Q: What is the target, and what is its binding site like?

A: It is KpsF/GutQ from Gammaproteobacteria, possibly a single domain of it. The site spans helices and loops, mixing hydrophobic patches with charged side chains.

Q: Here is the target sequence: MPPASSTTAALVMGDALAVALLDARGFTAEDFAFSHPGGALGRRLLLKVENVMHSGESLPSVQRGTLLRDALLEMTRKGLGMTAIVEADGTLAGIFTDGDLRRTLDRPVDIRQTIIDEVMTLHGKTAHAEMLAAEALKIMEDNKISALVVVDQNDRPVGAFNLQDLLRAGVM

The starting design is a 71-residue minibinder: SESREELLEDQEQDLAGIKEYLVEQVFELQRSPDRSEAKRRKIRRIIRILDNATDRPDLYEAAVILLSDDQ

Predicted structure:
């Protein structure tokens, strides 16, 4: 494992208990060494989705029936490269991402009247606020997706985040 | 991780594909016999955005203009 520009077995010595706990949880010495400059390893491994997600007015969301053009306006305003699509009752209907946009633009038909329902990903993978950010990253890697909607127990969006949010938080 | 690198590459490919499409549509609009001032304004706006495009919001703005009525 290539070390960053950081120190040394001496910094790791104070964290012997932390290393044992990481091993018991299936994390590697590589994860420990990479994260250790600055003493942030435990926090990165214990960060929750709620600590990295965008919520409230920062959550990109449109309703079914929204024109593709207007969904792109929402994606622009919120800056996450995605938007959630919701049912009339507020439950999650789908997600629309950069990948979905690229695939939509490859279609040979006039897309000016396309509604988001026709091109969104149905039943996309979601996260929950209490989920570990590392678990969410695993879901993204396993499913080859770059963004997740965070839902509550009633399948209503409460947040969203993307790969860049995880990079910025040091999860990856 | 190779999985993490694949995600970043896929994201870049998606954005590159979107930009490629937008450039192609500008060329198609420029080849159109429709010489209206509204069409010319639309083309100029898209070109200006794409010339200065550095990130995702610029590409979305150009796409919105392309998908809007010529006004």

How do they meet?

A: The binder uses its first and third helices. All structures here are modeled, so read every effect on binding as a prediction, not a measurement.

Q: How does p.Val64Met, in the binder's third helix, alter the interaction?

A: It leaves the predicted interaction essentially unaltered. Valine rests against the target's Arg69, Leu72 and Leu73, while the longer methionine keeps only the leucines. Val64 stays.

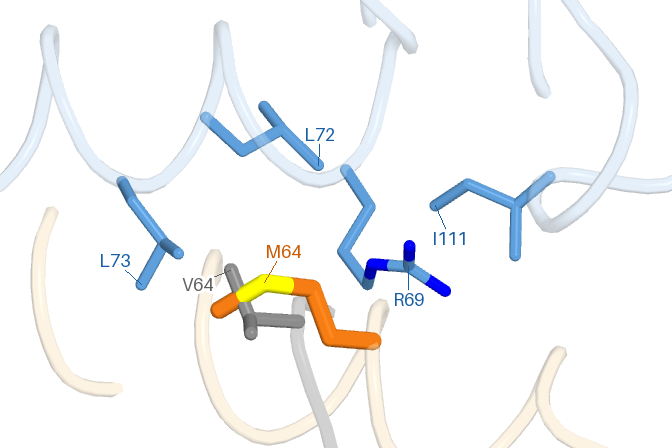
The p.Val64Met site, with the old side chain gray, the new one orange, and target Arg69, Leu72, Leu73 and Ile111 blue. These views use one predicted model apiece and draw its polar contacts as dashes; only those that persist from model to model count as bonds in the text.

Q: In what direction, if any, does p.Gln11Glu in the first helix move binding?

A: Predicted binding stays about level. The hydrogen bond to target Gln164 disappears, and the new negative charge lies near target Asp98, against which binder Tyr60 no longer nestles. These changes seem to cost little, but the mutant is set aside.

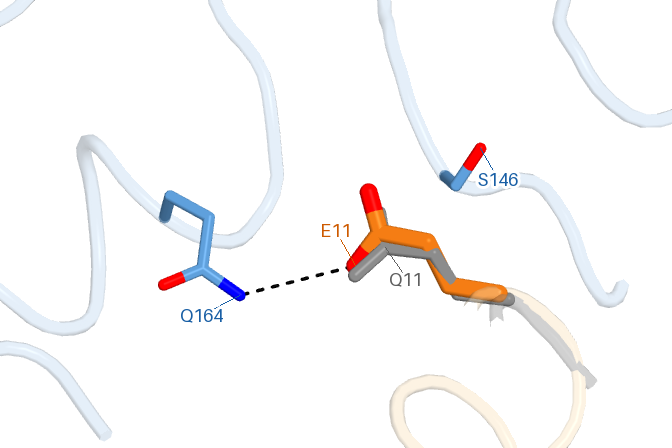
The p.Gln11Glu site with target Ser146 and Gln164.

Q: Is the loop mutation p.Ala53Pro a help, a hindrance, or neither?

A: A predicted help, and this becomes the working design. Neither residue touches the target steadily, though binder Gln11 gains contact with target Ser146. Proline restricts the backbone and may steady the loop, but the contacts offer no clear explanation.

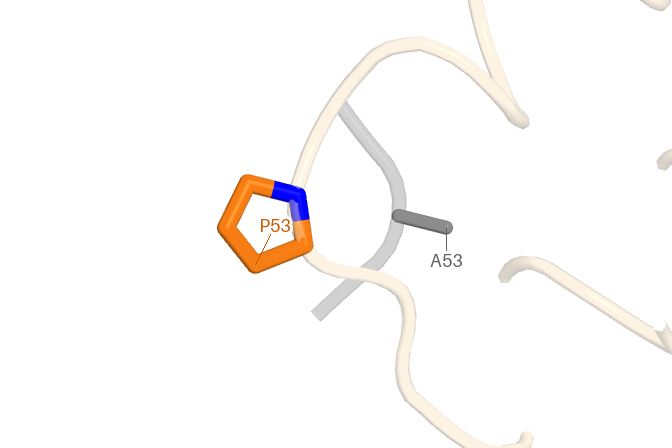
The p.Ala53Pro site, with the old binder laid onto the new pose and no target residue close enough to draw.

Q: Do p.Gln13Tyr, p.Pro57Thr and p.Leu67Ile together strengthen the binder's hold?

A: Yes, predicted binding strengthens greatly, and all three are kept. In the first helix, Tyr13 lies against target Arg102, which glutamine only grazes; aromatic rings suit arginine's flat, charged end. In the third, Thr57 adds contact with target Thr76.

Ile67 keeps the target's Arg69 and Ile111 and loses its Leu68. Binder Ile67 and Ser68 both gain backbone hydrogen bonds with target Arg112, and binder Tyr60 reaches target Leu72. No single mutation can take the credit.

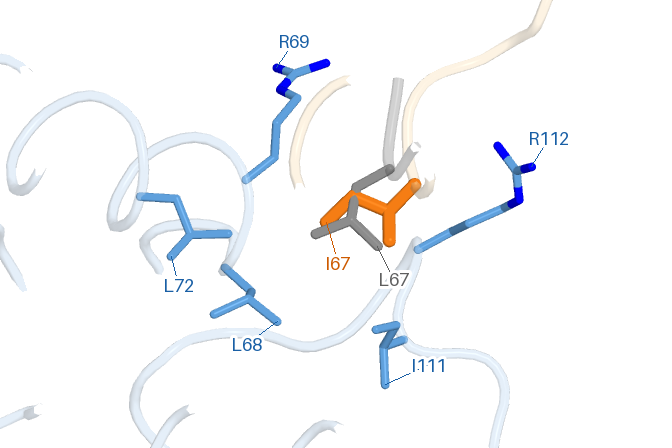
The p.Leu67Ile site with target Leu68, Arg69, Leu72, Ile111 and Arg112.

Q: How does p.Asp14Phe, in the first helix, compare with the working design in affinity?

A: It is predicted to fall far short. Phenylalanine touches the target's Asp98, Gly99 and Arg102 but cannot replace aspartate's salt bridge to that arginine. Binder Tyr13 also loses target Arg102, and binder Ile67 its hydrogen bond to target Arg112. Charge probably matters more than bulk here, and Asp14 stays.

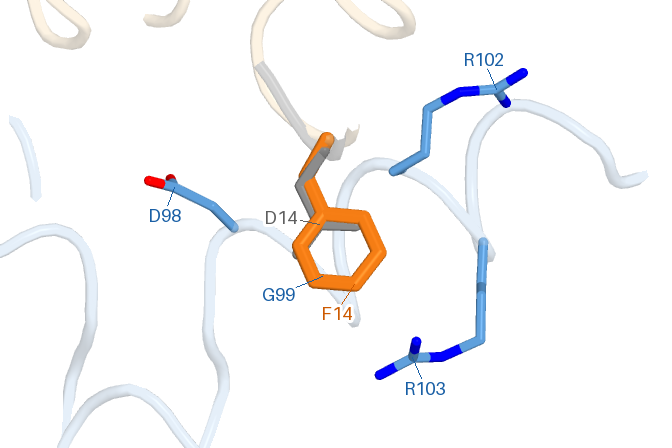
The p.Asp14Phe site with target Asp98, Gly99, Arg102 and Arg103.

Q: Does combining p.Gln11Leu, p.Arg56Tyr and p.Val64Glu weaken or strengthen the association?

A: It weakens the modeled association sharply and is dropped. The mutant cannot be placed reliably, so its contacts are unknown. It removes the side chains that hydrogen-bond to target Gln164, including binder Arg56 in the third helix, which also forms a salt bridge with target Asp98. It also puts a charge where valine meets the target's Leu72 and Leu73. Any of these could contribute.

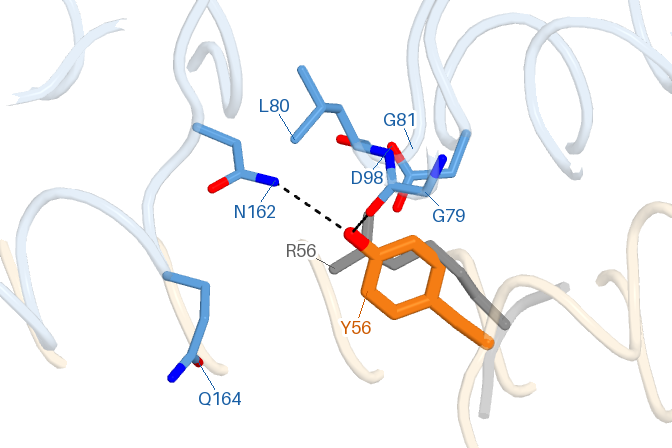
The p.Arg56Tyr site with target Leu80, Gly81, Asp98 and Gln164.

Q: How does p.Gln11Glu paired with p.Ser68Asp alter the interaction?

A: The computed interaction is enhanced, and both join the working design. This time Glu11 keeps the hydrogen bond to target Gln164. In the third helix, Asp68 trades a backbone hydrogen bond with target Arg112 for a salt bridge with target Arg69, while binder Ile67 settles against that Arg112. The bridge is a plausible cause, since p.Gln11Glu alone changes little, but that comparison involves an earlier design.

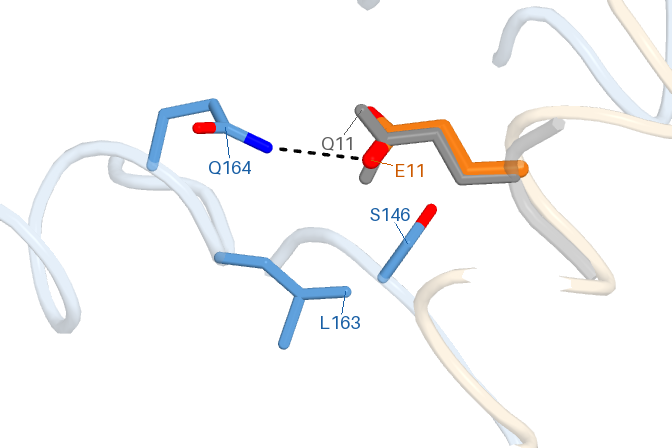
The p.Gln11Glu site with target Ser146, Leu163 and Gln164.

Q: Which way, if any, do p.Ile18Leu and p.Arg56Lys together move binding?

A: Steeply downward in the prediction, so neither is kept. In the first helix, Ile18 fits among the target's Asp98, Leu101, Arg102 and Leu105, while binder Arg56 pairs with that aspartate. The mutant has no dependable placement to compare. Hydrophobicity and charge are preserved, suggesting that shape matters at one or both positions.

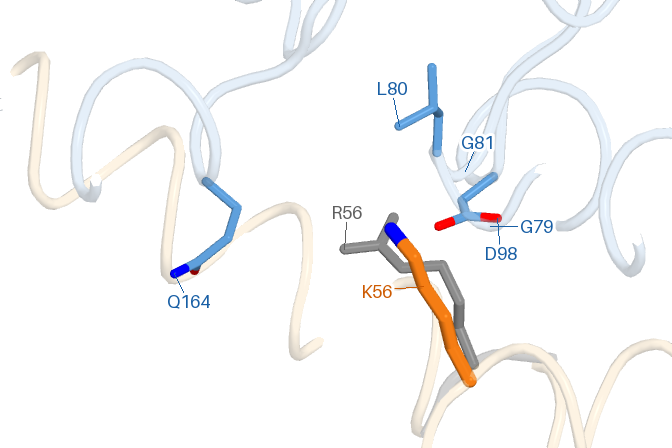
The p.Arg56Lys site with target Leu80, Gly81, Asp98 and Gln164.

Q: What is your verdict on p.Arg4Tyr, p.Leu8Met and p.Asp68Pro together?

A: A large predicted hindrance, and all are discarded. In the first helix, Tyr4 retains target Met172 but loses target Leu137 and the salt bridge to target Glu141. Binder position 8 only brushes the target either way. Pro68 touches target Arg112, gives up the bridge to target Arg69, and may distort its helix. The lost charge pairs are likely suspects, though the effects cannot be separated.

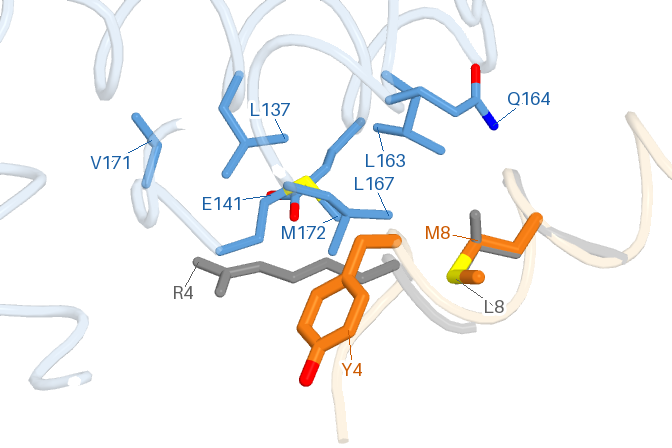
The p.Arg4Tyr and p.Leu8Met sites with target Leu137, Glu141, Leu163, Gln164 and Met172.

Q: Does p.Arg56Met strengthen the binder's hold?

A: No, predicted binding gets weaker. Methionine reaches target Asp98 but offers it no charge, and contact with target Gly81 goes. Binder Asp14 also loses some contact with target Arg102. The missing salt bridge at position 56 is the likeliest cause, and arginine stays.

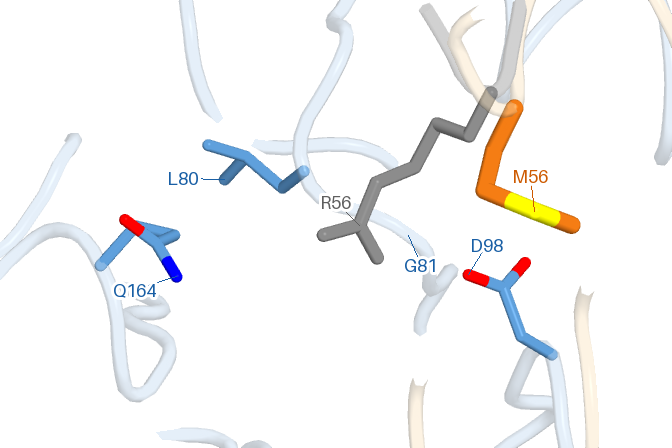
The p.Arg56Met site with target Leu80, Gly81, Asp98 and Gln164.

Q: How does p.Asp69Ile, in the loop after the third helix, compare with the working design?

A: It outperforms it in expected affinity and is carried forward. Neither side chain has a lasting target contact, but binder Asp70 gains a salt bridge to target Arg112, and binder Lys42 no longer sits near that like charge. The benefit seems indirect, and comes despite looser contact between binder Asp14 and target Arg102.

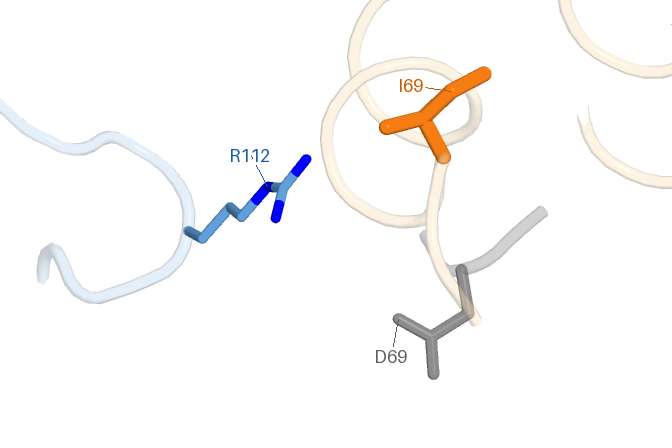
The p.Asp69Ile site with target Arg112.

Q: Does p.Glu2Pro weaken or strengthen the association?

A: Neither, by prediction. This position at the start of the first helix makes no persistent target contact with either residue, which may explain its tolerance. Glu2 remains.

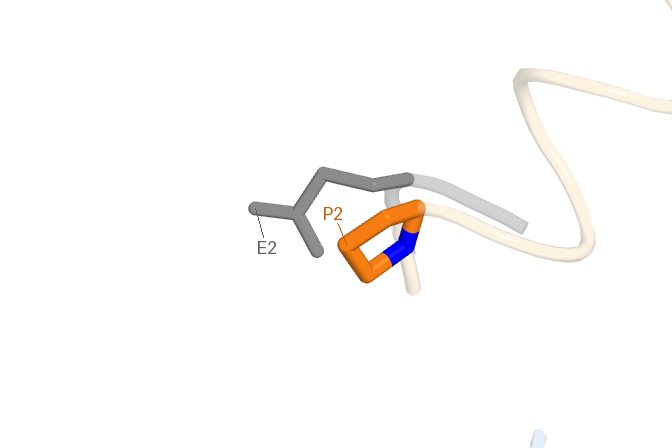
The p.Glu2Pro site, with no target residue near enough to draw.

Q: How does p.Leu15Ala, in the first helix, alter the interaction?

A: The modeled interaction is diminished. Leucine leans on target Asp98, which alanine seems too short to reach. Binder Glu11 gains contact with the target's Ser146 and Leu163, and binder Asp14 hydrogen-bonds to the backbone of target Gly99, apparently without making up the loss. Leu15 stays.

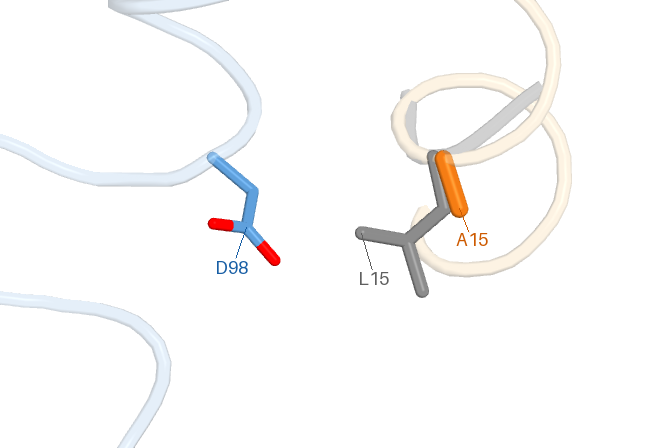
The p.Leu15Ala site with target Asp98.

Q: In what direction, if any, does p.Ala63Val in the third helix move binding?

A: Computed binding stays roughly put. Valine makes fuller contact with target Leu72, which alanine only skims, but binder Tyr21 loses target Ile111. The two may offset each other, and Ala63 remains.

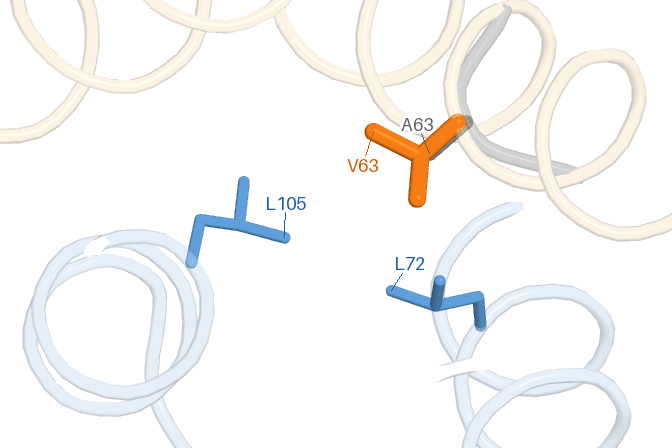
The p.Ala63Val site with target Leu72 and Leu105.

Q: Is p.Tyr60Arg, in the same helix, a help, a hindrance, or neither?

A: A major predicted hindrance, so Tyr60 stays. Tyrosine nestles among the target's Leu72, Met75, Thr76 and Leu101 and hydrogen-bonds to its Asp98. Arginine keeps only Met75 and Asp98 of those partners, forming a salt bridge with the latter. Meanwhile binder Arg56 loses its own bridge to that aspartate, and binder Thr57 loses target Thr76. The mutant seems to sacrifice hydrophobic contact merely to compete for an existing partner.

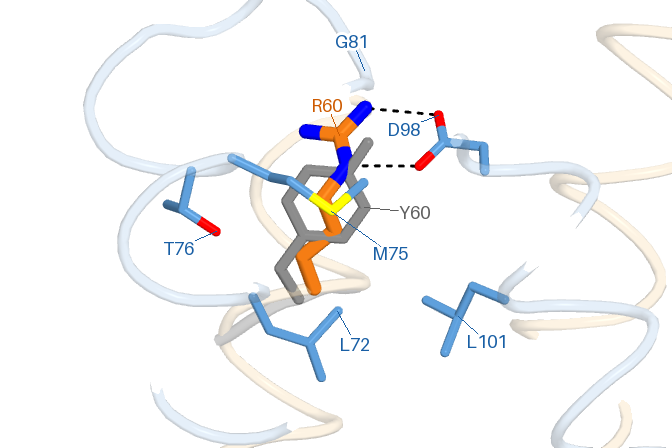
The p.Tyr60Arg site with target Leu72, Met75, Thr76, Asp98 and Leu101.

Q: Does p.Arg56Leu strengthen the binder's hold?

A: No, binding is expected to weaken, and the mutant is dropped. Leucine scarcely reaches target Gly81 and cannot form the salt bridge with target Asp98. As with methionine, a hydrophobic side chain seems a poor substitute here.

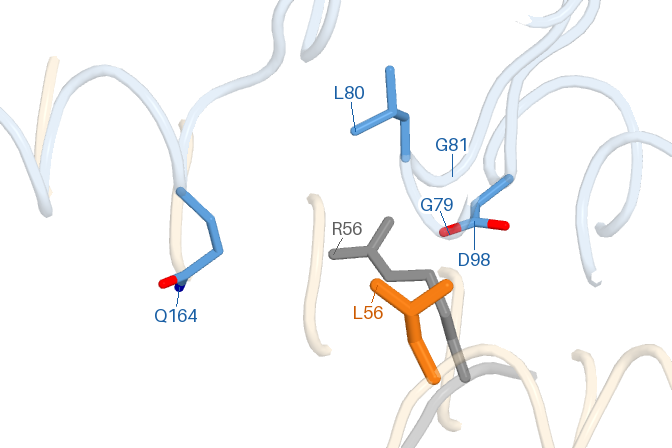
The p.Arg56Leu site with target Leu80, Gly81, Asp98 and Gln164.

Q: How does p.Ala63Leu compare with the working design in affinity?

A: The predictions match closely, so alanine stays. Leucine extends from alanine's glancing contact with target Leu72 to engage that residue and the target's Leu101 and Leu105. The contacts do not explain why this good chemical match brings no gain.

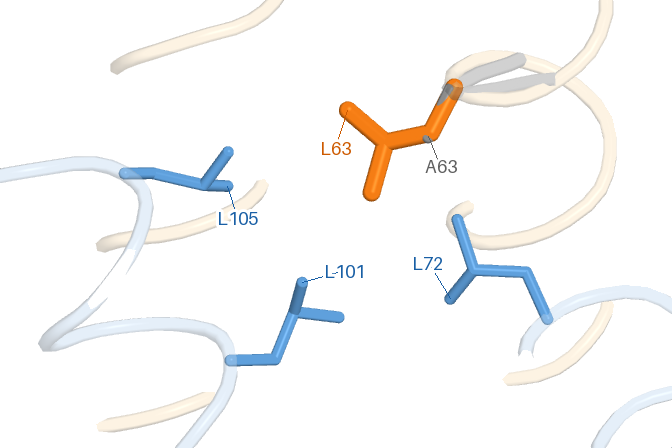
The p.Ala63Leu site with target Leu72, Leu101 and Leu105.

Q: With Ile69 now in the binder, does p.Arg56Met weaken or strengthen the association?

A: It weakens the predicted association again and is not kept. Methionine touches target Asp98 without arginine's salt bridge, and the binder's Leu15 and Ile18 both lose that aspartate. Binder Leu7 shifts from target Met140 to target Ile145, and binder Asp14 gains a hydrogen bond to the backbone of target Gly99, apparently too little to compensate.

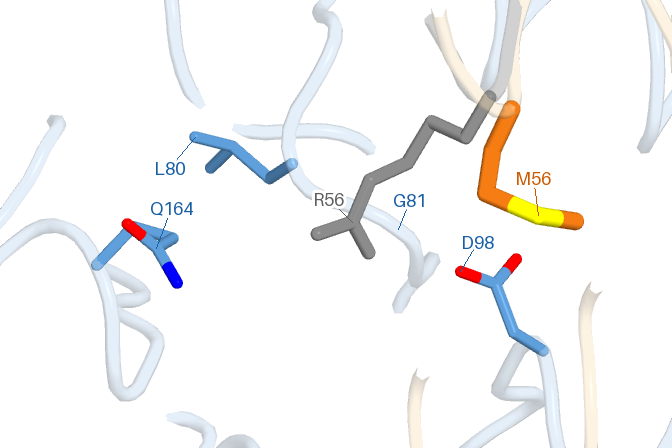
The p.Arg56Met site with target Leu80, Gly81, Asp98 and Gln164.

Q: Which design is best overall?

A: The one carrying p.Gln11Glu, p.Gln13Tyr, p.Ala53Pro, p.Pro57Thr, p.Leu67Ile, p.Ser68Asp and p.Asp69Ile. Its interface is modeled with confidence, and its predicted binding is far better than the starting design's.

Its sequence is: SESREELLEDEEYDLAGIKEYLVEQVFELQRSPDRSEAKRRKIRRIIRILDNPTDRTDLYEAAVILIDIDQ

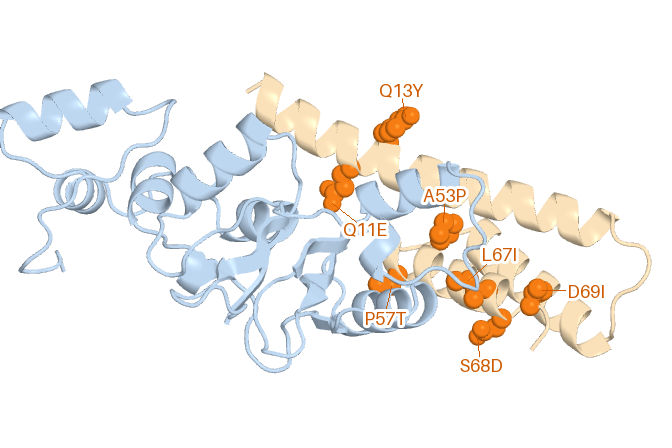
The whole final complex, with the target pale blue, the binder pale orange, and side chains that differ from the start as orange spheres.

Q: What does this target want from a binder?

A: The predictions favor a core built around the target's Asp98 and Arg102. On the binder, that means arginine at 56 and aspartate at 14 for salt bridges, tyrosine at 60 for both hydrophobic contact and a hydrogen bond, and leucine's reach at 15. The binder's Ile18 and Arg4 also look worth keeping, though that evidence comes from combined mutations.

Around the core, they favor the binder's Tyr13, Thr57 and Ile67 as a group, and acidic residues at 68 and 70 facing the target's Arg69 and Arg112. In the binder's loops, Pro53 and Ile69 appear to help indirectly.

They disfavor replacing the core's charged residues with hydrophobic ones, putting arginine at binder position 60, or trimming position 15 to alanine. Larger hydrophobic side chains at binder positions 63 and 64 bring no clear predicted gain.